The target was a SprT-like domain-containing protein from Sphingobacteriales, and the sequence used may represent a single domain of it. The binding site was formed by helices and their connecting loops, and the binder was an antibody Fv. All structures and effects on binding described here were inferred by computation, and none was observed experimentally.

Target sequence: MRKQPAKMVKPANPKMDKTLKQKYKEDFAALTTLVNSFDPCGLIGSGAPPDEYDCLTHKLLSAVYNKKTLQELKDLVLHELTHHFAVLPDTATLEEPVKSRFYNNLNNLLAALENKFY

Starting design: VH: EVQLVESGGGLVKPGGSLRLSCAASGFTISDVRVNWVRQAPGKGLEWVGRIRRKARGGPTDYAAPVKGRFTISRDDSKNTLYLQMNSLKSEDTAVYYCTTGDLRRRGRSYFEYWGQGTLVTVSS VL: QSVLTQPPSVSGAPGQRVTISCTGSSSNIGYLPLVYWYQQLPGTAPKLIIYGNNKRPSGVPDRFSASKSGPSASLAITGLQAEDEADYYCQSPGEKNTYAAVFGTGTKVTVL

Here is the predicted structure of the unmutated complex.
Amino acid sequence: MRKQPAKMVKPANPKMDKTLKQKYKEDFAALTTLVNSFDPCGLIGSGAPPDEYDCLTHKLLSAVYNKKTLQELKDLVLHELTHHFAVLPDTATLEEPVKSRFYNNLNNLLAALENKFY
Amino acid sequence: EVQLVESGGGLVKPGGSLRLSCAASGFTISDVRVNWVRQAPGKGLEWVGRIRRKARGGPTDYAAPVKGRFTISRDDSKNTLYLQMNSLKSEDTAVYYCTTGDLRRRGRSYFEYWGQGTLVTVSS
Amino acid sequence: QSVLTQPPSVSGAPGQRVTISCTGSSSNIGYLPLVYWYQQLPGTAPKLIIYGNNKRPSGVPDRFSASKSGPSASLAITGLQAEDEADYYCQSPGEKNTYAAVFGTGTKVTVL
């Protein structure tokens, strides 16, 4: 038999669409909490508003919904911190003890993402 | 072509009210954080408040000296930010700037684009 | 309430190096810098000169640089020029509870 797309062809139910929108809102809020706890630029800890990392959170959630691997999520975070936020150097590594703390916190984020969404 | 143009400054008596406008062009004001920053004559910069993106419900944040007296709003159809100032005091005398951060990176806490300011004088 | 303290003034001769300190709480002890810098020429609006990890907007010369050590940040201007005579402000991203942006007290740079 060919592929099984029939159950994915069901027309959008307005109640089902509202449920999917609510799930997205809940997932975004949960991921916001995780990204803000990670706080890779120290912005939340310095008092920036809680939507400071919204563009990172949005990209991570999209990647999670697209079933990206944990390595791909890690690469996405590092790319955004280097290019979008411009806080990681392009050509130099972080120095200890900052380096170990940063990667421990990043690994904690990735573990939380795996536990919550995978 | 990003522009921010403040208007509505002037002389007002203590206890009075005044509404400032900030007309934005070259970007959509509801897509970014927009802030008011003031500077009393001969003094330093003081942040007054902001309105956050429409996508987050447009929450507002205020500095303690103005909370309860000043209200920030925007009119998306006119691409314009407002500062309603009530119960004005002499210490509110300042040039008022509207300002915003990085338009491409959204949600930034620094201020890259500034208007030229509008003077508010609160005097008897 | 957070306070960012700067010296009221610094001066230097053309070609010299000056530094401006910005001191506050160590709330951002960690891996990345969190202090932004502005130049304000007389009669003009402030201009962002430093953001992120020692990044400069287009048009800002590389003789402006910034560093951070603990609760203290520093702006350095090397090869001091007459057009550098201005007021300089540091800024932190926010203040807990209010999310208020916090500006430093300001430093006037005089070119002798």

Residues were numbered sequentially along each chain, without an antibody numbering scheme. The site included a largely nonpolar stretch from P40 to P50, an acidic patch of D51, E52 and D54, and a segment from T82 to P89. In the starting design, heavy-chain R33, R52, R53 and R56 formed salt bridges with the acidic patch, while heavy-chain R105 and R108 hydrogen-bonded to target H84. The light chain lay across the nonpolar stretch and also reached target A86 and V87. Each mutant was made from the best design so far and compared with it.

Light-chain P33V, in CDR-L1, greatly decreased predicted affinity. The proline had made no persistent contact with the target, and the valine mutant could not be placed reliably on the site, so the contacts offered no explanation. The ring may have helped to shape the loop in this sequence context. The starting design was retained.

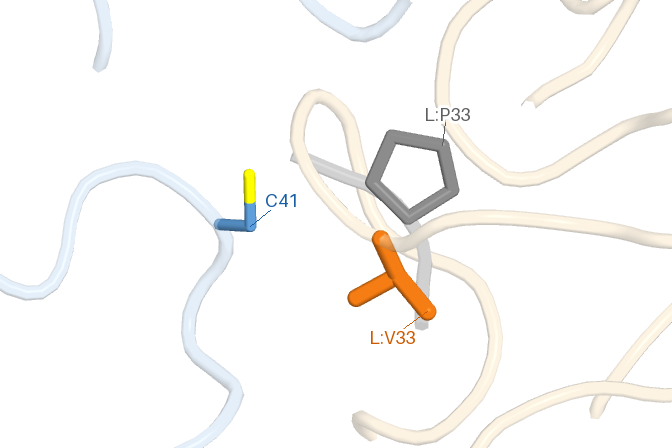
Light-chain P33V is shown near target C41, with the old side chain in gray, the new one in orange and target residues in blue. The close-ups each come from a single predicted structure, whose polar contacts are dashed; some don't hold up in repeat predictions, and the text doesn't count them.

With heavy-chain G107E+S109T, both in CDR-H3, predicted affinity decreased. Heavy-chain G107 had only grazed target E52, whereas the glutamate lay against target D54, bringing like charges together. The threonine still touched target E52 but lacked the hydrogen bond made by the serine. Contacts with target G45, S46 and P49 were also lost elsewhere. Charge repulsion and the missing hydrogen bond were both plausible causes, but their effects could not be separated. Neither change was kept.

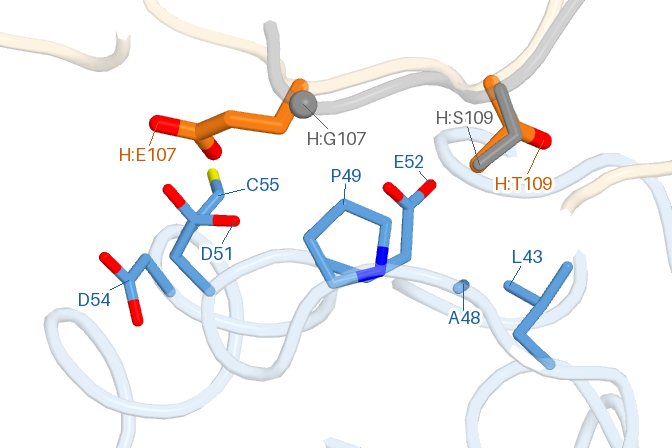
Heavy-chain G107E+S109T is shown with surrounding target residues, including D51, E52 and D54.

Heavy-chain R108M + light-chain N54Y increased predicted affinity. In CDR-H3, the methionine gave up the arginine's hydrogen bonding to target H84 but stayed against target F85, an aromatic partner suited to a flexible nonpolar side chain. In CDR-L2, the asparagine had made no lasting contact, whereas the tyrosine lay against target A86, V87 and P89 and hydrogen-bonded to the backbone of target T82. Tyrosine could thus cover nonpolar surface while also satisfying a polar group. Although the gain could not be assigned to either change alone, the mutant became the best design so far.

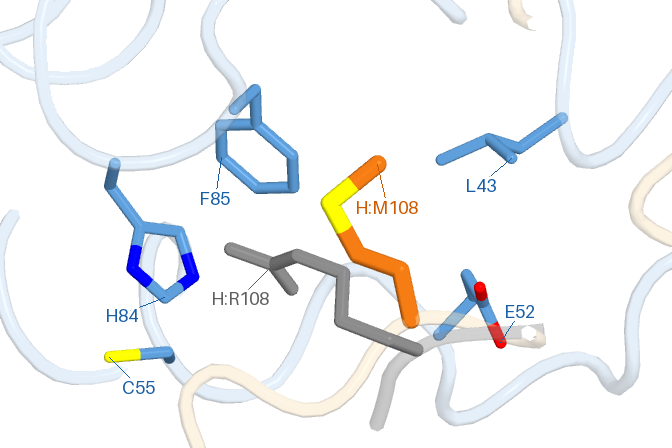
Heavy-chain R108M is shown with target L43, E52, C55, H84 and F85.

A large decrease in predicted affinity followed heavy-chain R56Y, in CDR-H2. The arginine had rested against target D51 and formed a salt bridge with target D54. The mutant gave no dependable model of the complex, so the tyrosine's contacts were unknown. Removing a positive charge from beside the acidic patch was a likely cause, and the arginine was retained.

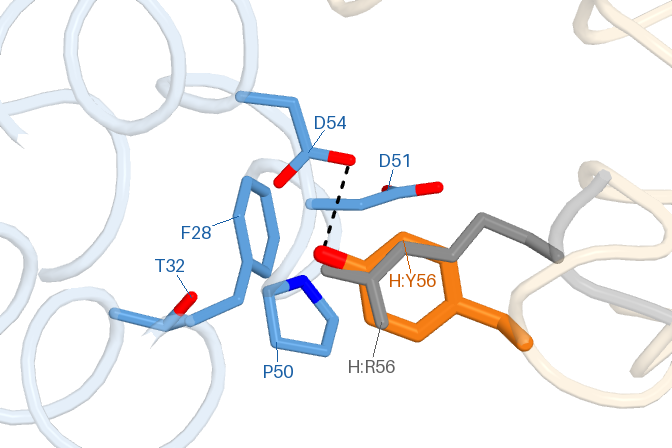
Heavy-chain R56Y is shown with nearby target residues, including P50, D51 and D54.

Predicted affinity increased with light-chain L34P, in CDR-L1. The leucine had contacted target C41, L43 and V87, and the smaller proline kept the contacts with L43 and V87. Neighboring light-chain P33 now reached target S46, while light-chain L32 lost touch with target V87 and L88, and light-chain Y31 lost a hydrogen bond to the backbone of target F38. These contacts did not readily explain the gain, although proline may have restrained the loop in a favorable shape while still presenting a nonpolar surface. The change was carried forward.

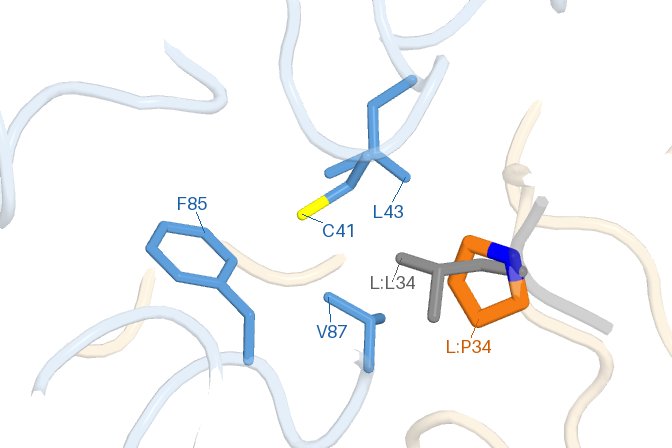
Light-chain L34P is shown with target C41, L43, F85 and V87.

Light-chain P93Q, in CDR-L3, decreased predicted affinity. The proline had contacted target L43, and the longer glutamine reached target S46 and A48 as well. A backbone hydrogen bond to target G47 passed from light-chain E95 to light-chain Y99, suggesting that the loop had shifted. The wider contact may have been outweighed by placing a polar amide against largely nonpolar surface, or by losing the proline's rigidity. The mutant was discarded.

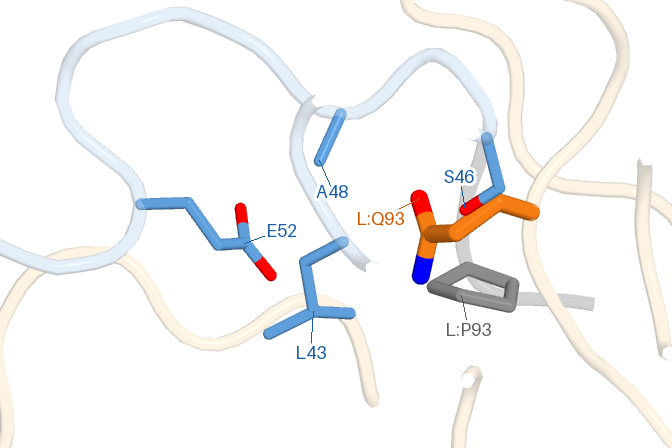
Light-chain P93Q is shown with target L43, S46, A48 and E52.

Light-chain P33V was then tested in the updated design, where it increased predicted affinity. Here the proline had touched target G42 and S46. The valine stayed against G42 and formed a backbone-to-backbone hydrogen bond with target C41, plausibly through the amide hydrogen that proline lacks. Light-chain L32 also regained its contact with target V87. The reversal from the earlier result showed a dependence on context. The adjacent light-chain P34 may now have supported the loop, although heavy-chain R108M and light-chain N54Y had also been added in the meantime. This mutant became the best design so far.

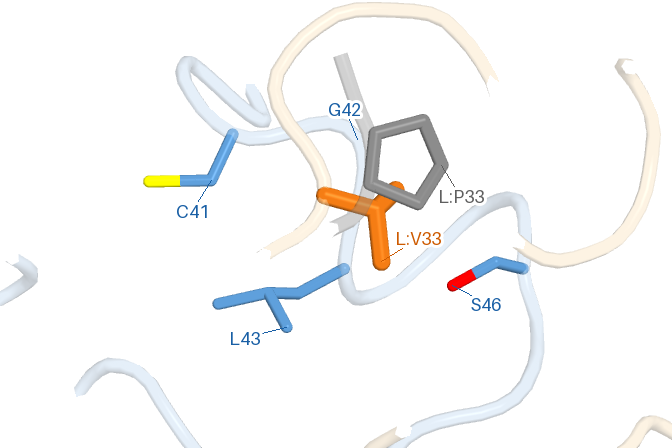
Light-chain P33V is shown with target C41, G42, L43 and S46.

Light-chain Y31R, in CDR-L1, left predicted affinity essentially unchanged. The tyrosine had contacted target C41, G42 and V98, whereas the arginine touched only V98. Light-chain L32 lost its contact with target V87, but other light-chain residues gained contacts with target G45, A86 and the V87 backbone. These shifts may have offset one another, and the aromatic ring appeared dispensable. The tyrosine remained in place.

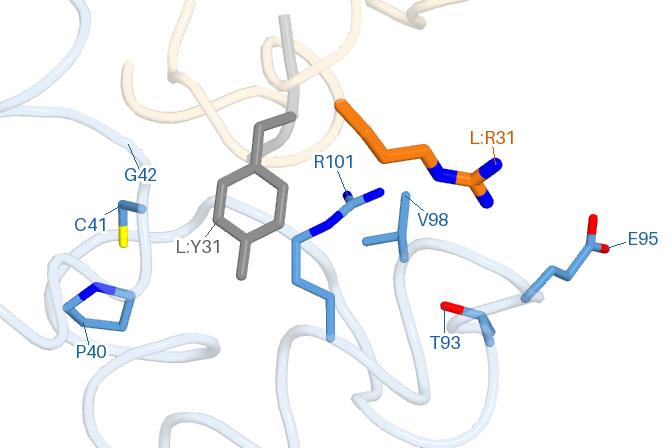
Light-chain Y31R is shown with nearby target residues, including C41, G42, V98 and R101.

Predicted affinity decreased sharply with light-chain P34Y. The proline had sat against target L43 and V87, but the tyrosine made no consistent contact with the target. Heavy-chain M108 also separated from target H84, as did light-chain L32 from target V87. Together with the earlier leucine result, this suggested that the position favored a compact nonpolar residue and could not accommodate a bulky aromatic ring. The proline was kept.

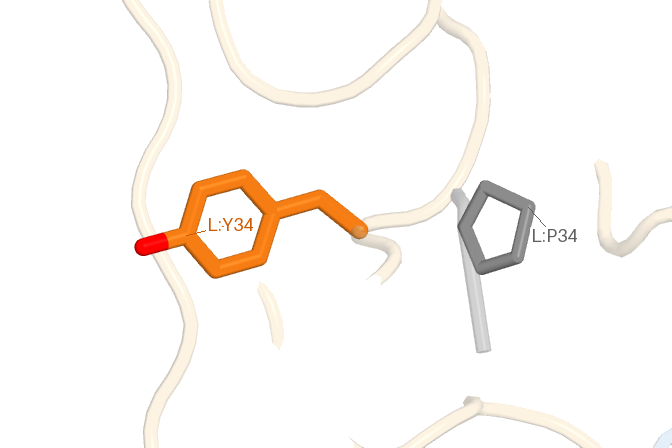
Light-chain P34Y is shown with the old binder superimposed on the new pose and no target residue near enough to be drawn.

Light-chain Y99P, in CDR-L3, caused a large decrease in predicted affinity. The tyrosine had covered target A48, P49 and P50, while the proline only brushed target G47 and A48. The salt bridge from heavy-chain R52 to target D51 and the backbone hydrogen bond from light-chain E95 to target G47 were also lost. Aromatic rings often stack well against prolines, and the replacement was probably too short to cover this surface. The change was not adopted.

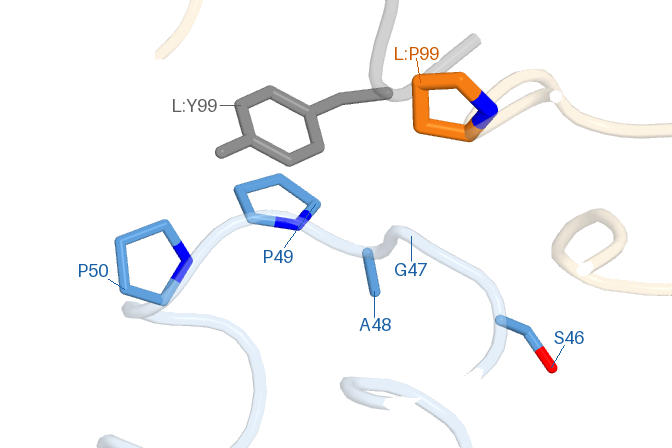
Light-chain Y99P is shown with target S46, G47, A48, P49 and P50.

An increase in predicted affinity came from light-chain K55I, in CDR-L2. The lysine had contacted target H83 and A86 and hydrogen-bonded to H83. The isoleucine retained the contacts without the hydrogen bond. Nearby, light-chain Y51, a framework residue, came to rest against target H84 and A86 and hydrogen-bonded to the H84 backbone. A nonpolar side chain may have avoided the cost of partly burying a charge and allowed this region to fit more closely. The change joined the best design so far.

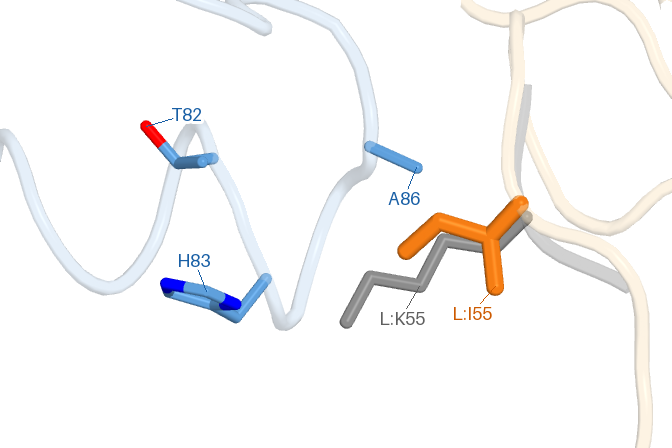
Light-chain K55I is shown with target T82, H83 and A86.

With light-chain Y54L, predicted affinity decreased greatly. In the best design so far, the tyrosine had spanned target A86, V87, L88 and P89 and hydrogen-bonded to the backbone at target T82 and L88. The leucine touched only P89, and neighboring light-chain contacts with target H84 and V87 were lost too. Nonpolar character alone therefore seemed insufficient without the tyrosine's broad ring and hydroxyl group. The result supported a role for light-chain N54Y in the earlier paired gain, and the tyrosine was retained.

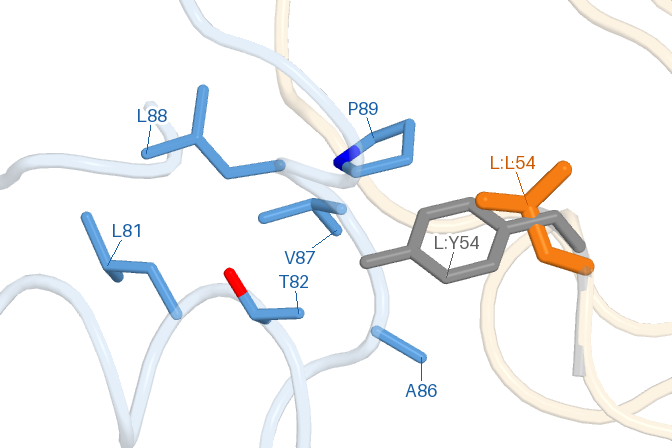
Light-chain Y54L is shown with target L81, T82, A86, V87, L88 and P89.

Light-chain E95K, in CDR-L3, markedly decreased predicted affinity. The glutamate had formed a backbone-to-backbone hydrogen bond with target G47, whereas the lysine made only marginal contact with target S46. Light-chain K96 gained a backbone hydrogen bond to S46, but the heavy chain lost contacts with target P49 and H84 and a hydrogen bond to target E52. Because the original interaction ran through the backbone, it did not directly explain the side-chain preference. Reversing the charge next to light-chain K96 may have altered the loop and the seating of the Fv. The mutant was set aside.

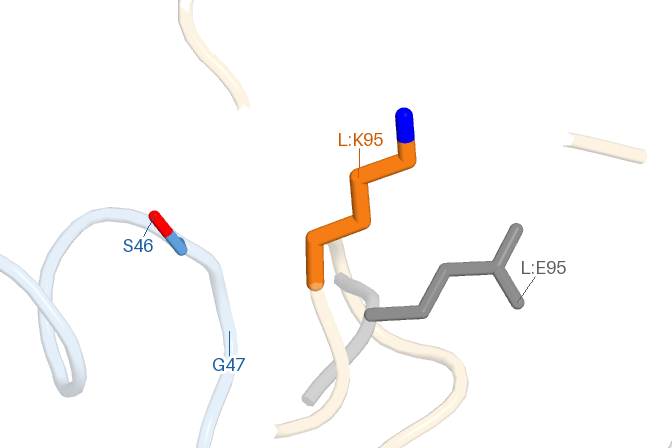
Light-chain E95K is shown with target S46 and G47.

Predicted affinity stayed about the same with heavy-chain G107N. The glycine had been in faint contact with target D51 and E52, and the asparagine lay against target D54. Light-chain L32 gained a contact with target V98, while light-chain Y51 lost its interactions with target H84 and A86. Tolerance of a neutral side chain was consistent with charge repulsion in the earlier G107E+S109T mutant, though it did not establish that cause. The glycine was kept.

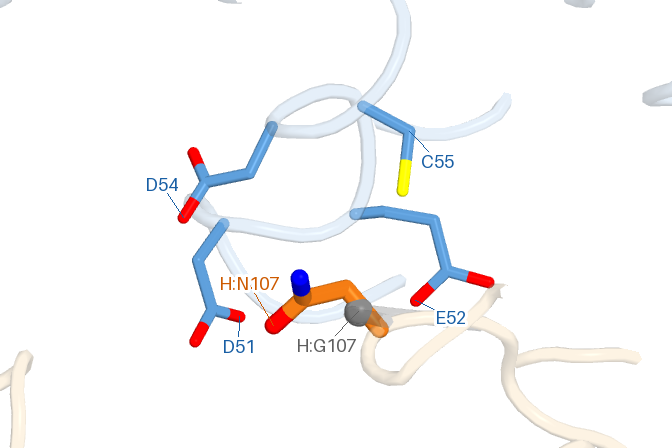
Heavy-chain G107N is shown with target D51, E52, D54 and C55.

Light-chain Y99F had no appreciable effect on predicted affinity. The phenylalanine covered target A48, P49 and P50 just as the tyrosine had, suggesting that the ring supplied the useful interaction and the hydroxyl added little. The best design so far was unchanged.

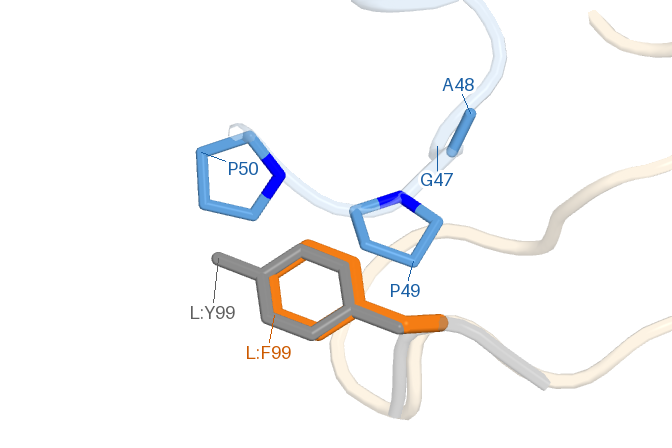
Light-chain Y99F is shown with target G47, A48, P49 and P50.

Light-chain Y99I produced a steep decrease in predicted affinity. The isoleucine did not maintain the tyrosine's contacts with target A48, P49 and P50, or make others. Backbone hydrogen bonds from light-chain V33 to target C41 and from light-chain E95 to target G47 also disappeared, and new contacts with target S46, P49 and D51 apparently did not compensate. Taken with the proline and phenylalanine mutants, this pointed to a need for a flat aromatic surface. The change was discarded.

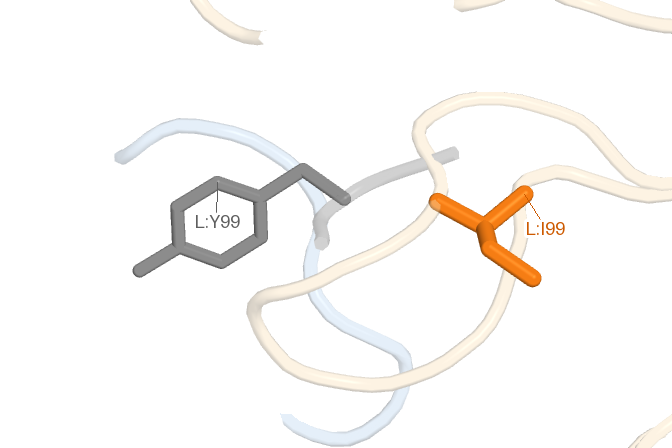
Light-chain Y99I is shown with the old binder overlaid on the new pose and no target residue within drawing range.

The best design overall carried heavy-chain R108M and light-chain P33V+L34P+N54Y+K55I. Its predicted affinity was greatly increased over that of the starting design, and its interface was modelled with confidence.

Final design: VH: EVQLVESGGGLVKPGGSLRLSCAASGFTISDVRVNWVRQAPGKGLEWVGRIRRKARGGPTDYAAPVKGRFTISRDDSKNTLYLQMNSLKSEDTAVYYCTTGDLRRRGMSYFEYWGQGTLVTVSS VL: QSVLTQPPSVSGAPGQRVTISCTGSSSNIGYLVPVYWYQQLPGTAPKLIIYGNYIRPSGVPDRFSASKSGPSASLAITGLQAEDEADYYCQSPGEKNTYAAVFGTGTKVTVL

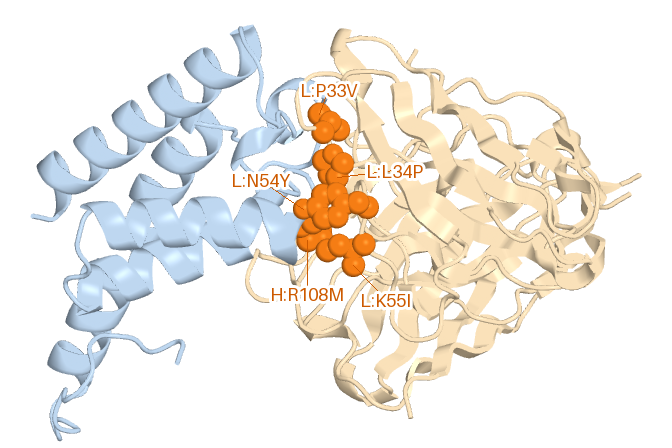
The whole final complex is shown with the target in pale blue, the binder in pale orange and the side chains that differ from the start as orange spheres.

The predictions favored a binder that met the target's acidic patch with positive charge and its nonpolar loops with closely fitting side chains. Heavy-chain R33, R52, R53 and R56 supplied the salt bridges to target D51, E52 and D54, although only R56 was tested by substitution. Heavy-chain S109 hydrogen-bonded to target E52, and heavy-chain R105 and M108 engaged the stretch from target H83 to F85. Aromatic side chains were favored at light-chain 54, where tyrosine combined coverage of target A86 to P89 with hydrogen bonds to the backbone, and at light-chain 99, where either tyrosine or phenylalanine covered target A48 to P50. Compact nonpolar residues were preferred at light-chain 34 and 93, both against target L43, and isoleucine was preferred to lysine at light-chain 55. Backbone hydrogen bonds from light-chain V33 to target C41 and from light-chain E95 to target G47 accompanied this fit, with valine at 33 favored only after other changes, including the adjacent proline, were present.

The predictions disfavored a bulky ring at light-chain 34, the aliphatic replacements tried at light-chain 54 and 99, glutamine at light-chain 93, lysine at light-chain 95 and tyrosine in place of heavy-chain R56. They also suggested, less firmly, avoiding negative charge beside target D54.